# A nanobody against an HpcH/HpaI aldolase/citrate lyase domain protein

The surface covered by this nanobody combined an exposed strand near the target's N-terminus with neighbouring strands, loops and parts of helices, where aliphatic side chains lay among charged ones. It belonged to an HpcH/HpaI aldolase/citrate lyase domain-containing protein from Sphaerotilaceae.

Target sequence: MDNPRIDSKGQGPTGKENVMRWQVAVGSSQDAAAAVRAGALGLDLQTAPPERVRAICAQVRNQADGIVIDAALPALAGPSALQARLQPLRDAGVDRIAVPLGEGAGAVPLLRLIAAARPEAGQPLLMPVLALPLLAGAPQAGAVDRLEALASLARQQRVRALLIDLETGAPEPGAIWRQRPVGSRLPLLVRDLQAAGIEVGLRVAVRREQIGRLADWAPDFATLVCQERGAHGEPVLDVDRLLERLRDPRTPQCRPALAA

Starting nanobody: QVQLVESGGGVVQPGRSLRLSCAASGFTGSRIQDGWYRQAPGKQRELVASINIGSGYTNYADSVKGRFTISRDNSKNTMYLQMNSLKPEDTAVYYCATLVREVRSFRFDLHWGQGTQVTVSS

Folding the sequences together gives this model.
């Protein structure tokens, strides 16, 4: 009576499944190696110094092919600083460089520069970072409209990938999950960008109970941010907790596609 | 279009060995990782073994370490799972899978084979 090839809710096993990529933020070769062993398909080196970026890339490439490695620029003083800040990272071995757009008048010109860059083979993709800043736990006035306007420009300019940062300005990690009006608009924005062929990532803190909700939003990748506070209030990356989340069967990357 | 074809399953007595094969064809992107998964009746599918393409780095489920070995033949685009010292609890449908990175993209697709039954019983 039972036909395993037919009863599976996940379609037949001959199917294809787009895999949401969890990116693990790491700051050392040791943490990068551990993340790759745990099954991470992406690493976020953040604003690590270029020589550290180079060392981590060399080690990861030796350990596993095809891991997506991102680095980020710090906030730029203005669009004219872009090339100087990119130079040390161009040959470091990263796949993408995240470029924060900032809040000021420079954001639109910078987005246009990023979109015009069009990487050649072997060079990293420039990826604009669109922030949704929070004030007192809620989006600043006009911030969602601004985010949508920048996203519309990114679509018009045919940007290939972008990252939406939901943690800048947050009073605590994951504050965005309590913001219902943002929660209703953001998933629609992600879908609209994806329909235009843009790879969309989210930078957001995710606790275990929110993994399913993030999976429902279905970005192409997510920067897993599990930051704790040290004894002096400084942000501390808890790699062990990040790795535990990667192993959670409810995490889409760690959950196998159901056999047909 | 990617196709994965498993072979080598069957019915065997406990303590015996089987070798599964999976031939892959039709992919246009880069293969990143090959793997074997299994699903026993009434249980969720689990990763059994994986091997990273290029580096050759392997991972195994704790339940099969020391008994199962994943390998590849790059010249034939074929992956293998050598299963030694089989136990009744290894009874499952075994699926091969390959993780492919799309050409000039950072998107990943996981492709599945149709599965092959392995039954370990007296």

Every structure and every effect on binding described here was computed, not measured. Each mutant was made from the incumbent, the best design up to that point, and compared with it. Edited positions are always the binder's, and numbering runs sequentially along each chain, without an antibody scheme.

## Y57F, R101G and R107K

In CDR2, Y57 rested against target R37. In CDR3, R101 formed a salt bridge with target D95, and R107 grazed target N18. The triple mutant underperformed severely in silico and could not be placed reliably, so the starting design stayed. Glycine at 101 removed a charge and may have loosened the loop, but its effect was not separated from the others.

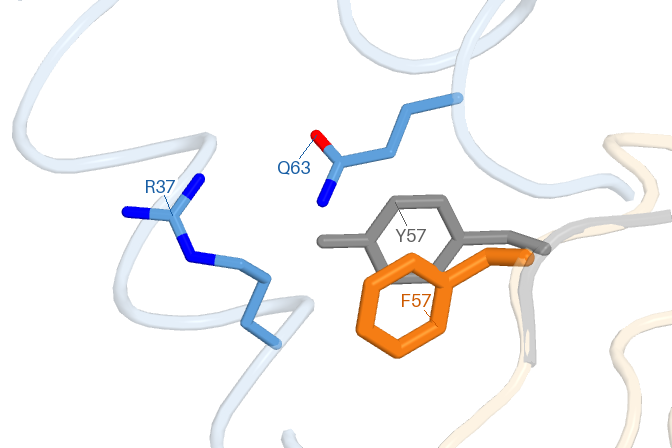
Y57F, laid onto the earlier pose near target R37 and Q63, with the old side chain gray, the new one orange and target residues blue. Here and below, any dashes link polar atoms that lie close in one sampled model; the description keeps to bonds found in a majority of the models.

## I32L, N59S and L110D

I32 of CDR1 touched target G66, and N59 of CDR2 brushed target R37. L110 of CDR3 paired its backbone with target E17 and leaned on target V19. Together the edits were expected to reduce affinity, and none was kept. No dependable pose emerged. A carboxylate beside valine was one plausible liability, since charged groups are costly to strip of water.

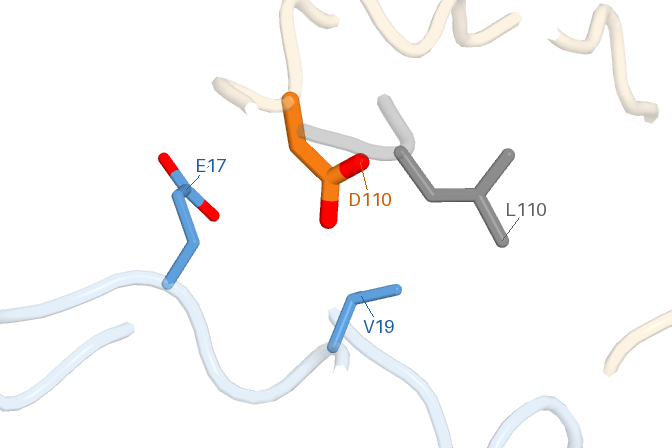
L110D beside target E17 and V19.

## F106Y

The ring of F106 in CDR3 lay against target V68, D95, R96 and L125, while its backbone hydrogen-bonded to target R21. Adding a hydroxyl left predicted affinity essentially unchanged, and the incumbent stood. Tyrosine preserved all these contacts, presumably because it offered the same flat ring. New contacts elsewhere, from binder L47 and Y60 to target R247 and from binder Y57 to target A38, brought no net benefit.

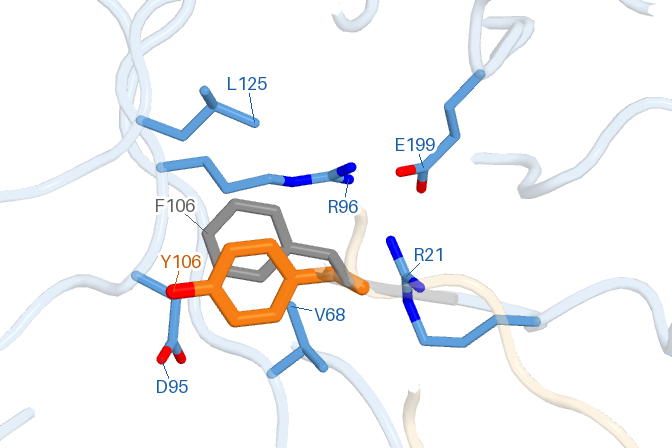
F106Y among target R21, V68, D95, R96 and L125.

## N59I

N59 made only glancing contact with target R37. The isoleucine mutant performed on a par with the incumbent in silico and was not adopted. The pose shifted, and binder Y57 gained a hydrogen bond to the backbone of target R37. I59 itself merely skimmed target R37, A38 and G39, probably burying too little surface to matter.

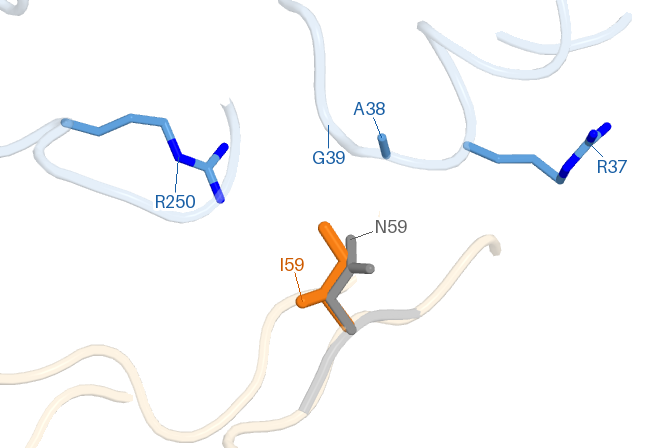
N59I near target R37, A38 and G39, with the old binder laid onto the new pose.

## L99W

L99 of CDR3 met target L41 in a simple aliphatic contact. Tryptophan was expected to reduce affinity sharply, so leucine remained. The mutant had no trustworthy pose to inspect, but the broad, rigid indole may have been too large for a space that accommodated leucine.

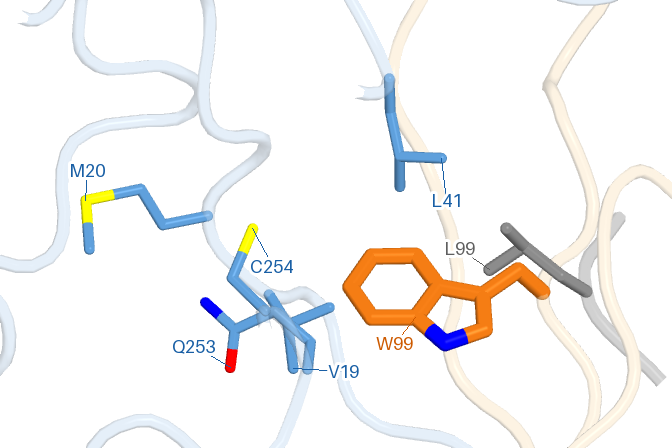
L99W near target V19, M20 and L41.

## R104F, F106R and D109K

Within CDR3, R104 scarcely reached target R160, and F106 covered the patch around target V68 and L125. D109 formed a salt bridge with target K16 and a hydrogen bond with target N18. This mutant underperformed by a wide margin in silico and was discarded. Its placement was uncertain. Repulsion was a possible cause, because the earlier pose would have put R106 near target R96 and K109 near target K16, although no single edit could be blamed.

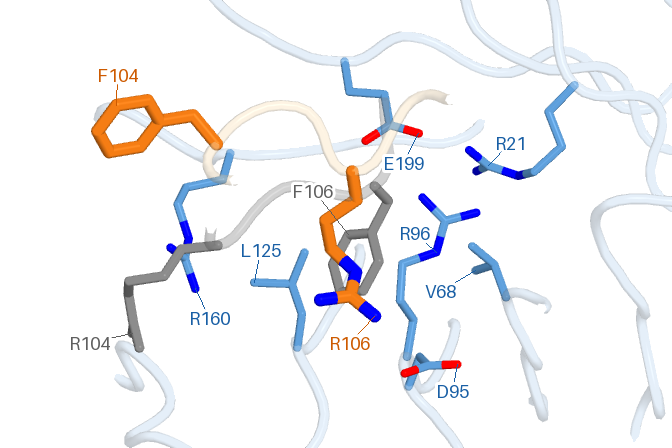
F106R and R104F, laid onto the earlier pose near target V68, R96, L125 and R160.

## I32F

I32 lay against target G66 alone. With phenylalanine there, the mutant outperformed the starting design in silico and became the incumbent. F32 kept that contact and extended to target L41 and I67. Glycine leaves its backbone exposed, and the flat ring probably covered it while reaching nonpolar neighbours beyond the range of isoleucine.

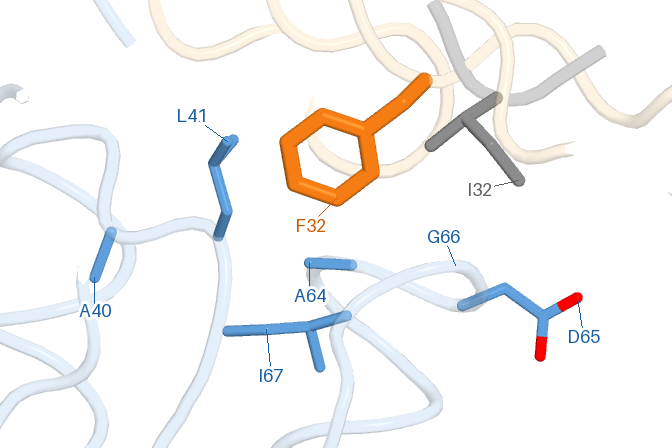
I32F beside target L41, G66 and I67.

## F106Q

F106 still spanned target V68, D95, R96 and L125. A large reduction in affinity was expected from glutamine, and the edit was dropped. Q106 retained the backbone hydrogen bond to target R21 but packed only against target R96. A flexible, polar amide evidently could not replace the surface that either phenylalanine or tyrosine supplied.

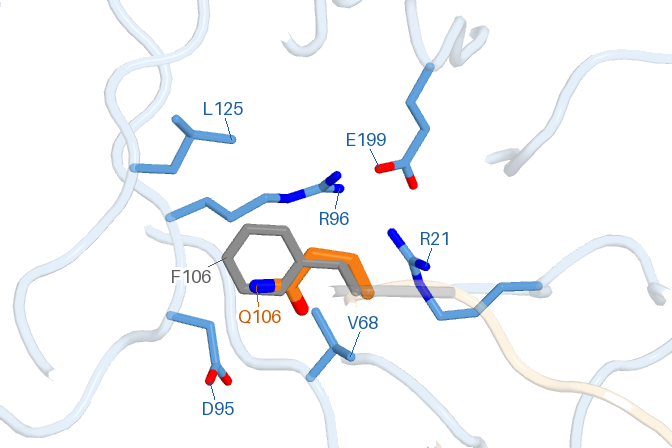
F106Q among target R21, V68, D95, R96 and L125.

## L110R

In the incumbent, L110 engaged target E17 through a hydrogen bond between backbones. Arginine made no appreciable difference in silico and was not carried forward. The pose moved, but the bond survived, and R110 lay against target V19. Backbone pairing can tolerate different side chains, and arginine's methylene groups may have stood in for leucine.

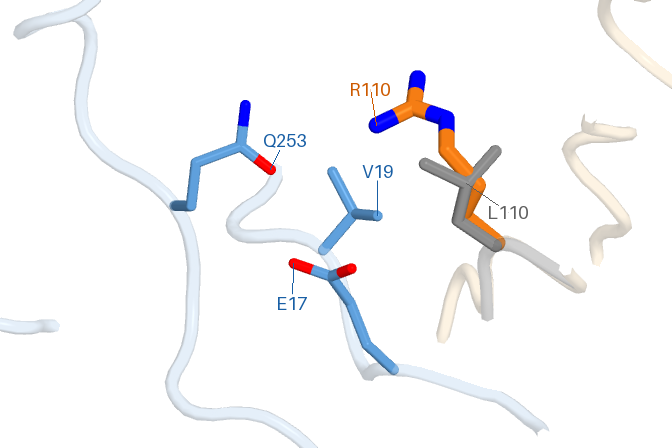
L110R near target E17, V19 and Q253.

## F108N

F108 of CDR3 made backbone hydrogen bonds to target N18 and V19 and set its ring against target R21, L41 and V68. The asparagine mutant underperformed heavily in silico, leaving the incumbent in place. No reliable complex was obtained. Asparagine could in principle make the same backbone bonds, so the loss of the ring's nonpolar packing was the likelier cause.

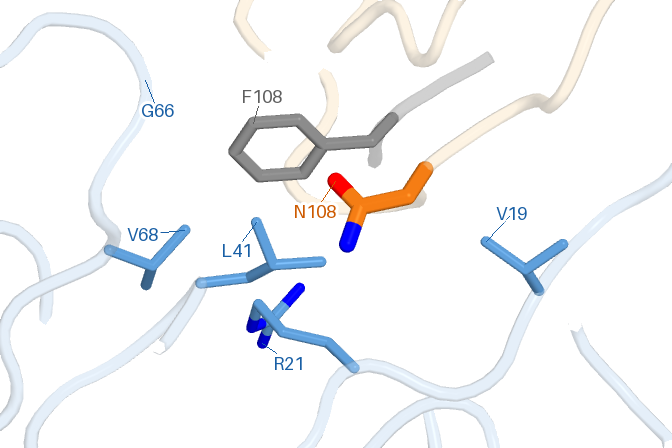
F108N among target V19, R21, L41 and V68.

## G54V, R107N and D109Y

G54 of CDR2 just reached target Q63, and R107 lightly touched target N18 and R21. D109 held its salt bridge to target K16 and its hydrogen bond to target N18. The combination was expected to enhance affinity, and all three edits entered the incumbent.

In a shifted pose, V54 packed against target A64, Y109 lay on target K16 and N18, and N107 only brushed target N18. Binder S55 gained contact with target R37, while binder R101 lost its salt bridge to target D95 and binder F108 its bond to target N18. Added packing may have outweighed the lost polar interactions, but the gain could be assigned only to the set.

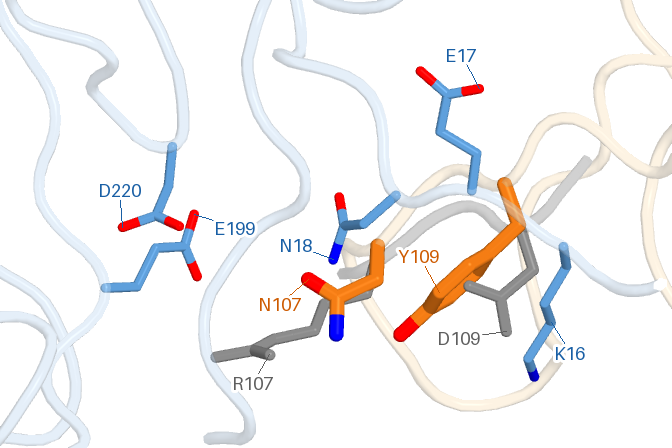
D109Y and R107N with target K16, E17 and N18.

## N52I

N52 of CDR2 sat at the margin of contact with target V36, R37 and G39. The isoleucine mutant outperformed the incumbent in silico and replaced it. I52 settled against target A38 and G39, and binder V54 now reached target V36. These small target residues probably allowed a branched hydrocarbon to approach closely, without the cost of dehydrating an amide.

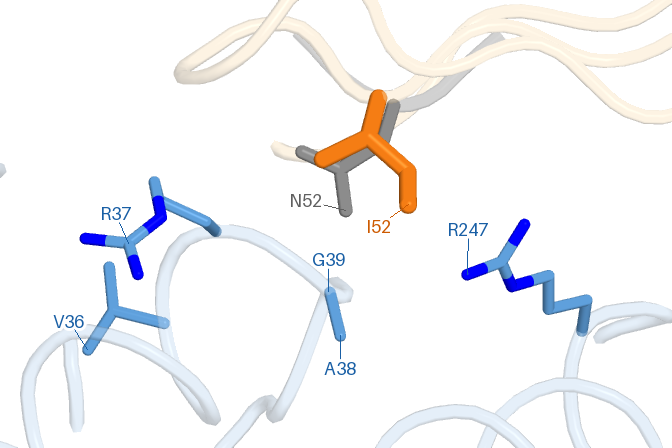
N52I beside target V36, R37, A38 and G39.

## Y109G

Y109 by now lay along target K16, E17 and N18. Removing its side chain left predicted affinity about level, and tyrosine was retained. G109 made only faint contact with target K16 and E17, so the ring's packing on this polar stretch seemed to be worth little. The earlier triple mutant may therefore have owed more to G54V, R107N or the removal of aspartate.

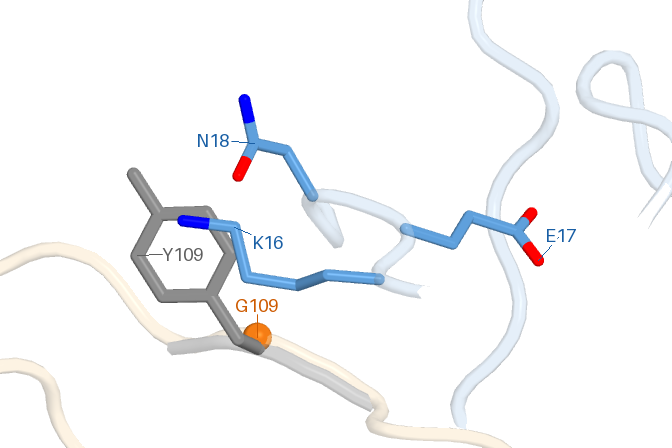
Y109G alongside target K16, E17 and N18.

## F106Q in the N52I background

In this incumbent too, F106 contacted target V68, D95, R96 and L125. The glutamine mutant underperformed in silico and was set aside. Q106 kept only its backbone bond to target R21, and the pose shifted. Binder R101 regained its salt bridge with target D95, but binder Q33 lost its hydrogen bond to target R247, and binder Y37 lost its contacts with target D248 and R250. The ring may thus have helped to orient the whole nanobody.

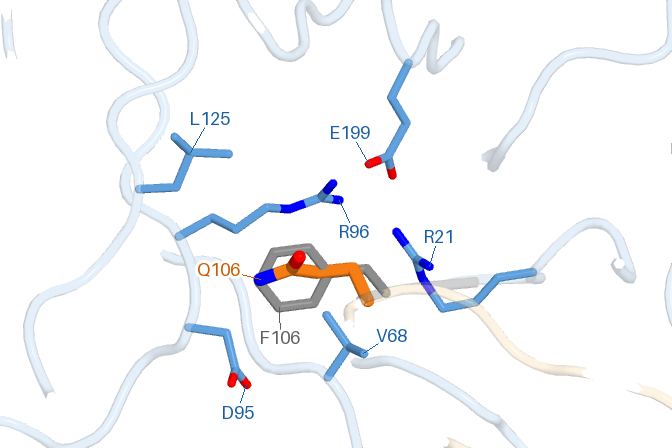
F106Q with target R21, V68, D95, R96 and L125.

## S30N

S30 of CDR1 skirted target D65 and G66. Asparagine was expected neither to enhance nor to reduce affinity appreciably, and serine stayed. N30 packed more fully against both residues, but its amide may have gained no more from the target than it gave up in contact with water.

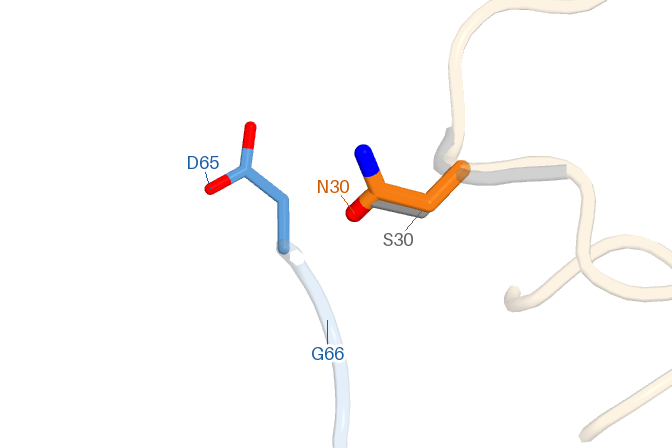
S30N next to target D65 and G66.

## The resulting design

The best design overall carried I32F, N52I, G54V, R107N and D109Y. It far outperformed the starting nanobody in silico, and its interface was predicted with confidence.

Final sequence: QVQLVESGGGVVQPGRSLRLSCAASGFTGSRFQDGWYRQAPGKQRELVASIIIVSGYTNYADSVKGRFTISRDNSKNTMYLQMNSLKPEDTAVYYCATLVREVRSFNFYLHWGQGTQVTVSS

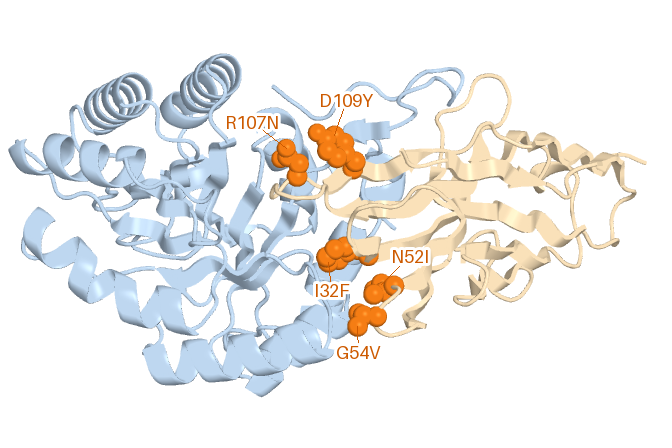
The final complex, with the target pale blue, the binder pale orange and side chains that differ from the start as orange spheres.

## What this target wanted from a binder

The predictions favoured a CDR3 that ran along the target's N-terminal segment, with the backbones of binder residues 106, 108, 110 and framework 112 bonded to target R21, V19, E17 and G15. Nonpolar side chains covered the surface around target L41, G66, V68 and L125: phenylalanine or tyrosine at 106, phenylalanine at 108 and 32, and leucine at 99. In CDR2, isoleucine at 52 suited target A38 and G39, while valine at 54 was supported only in combination. Binder Q33, Y37, R45 and L47 also met target R247 to R250, but were never edited.

The single edits at binder positions 30, 59, 109 and 110 changed predicted affinity little, even when they added or removed contacts. The predictions argued against polar amides at 106 or 108 and against tryptophan's bulk at 99. More tentatively, since the evidence came from combined edits, they also disfavoured glycine at 101, positive charge at 106 or 109, and aspartate at 110.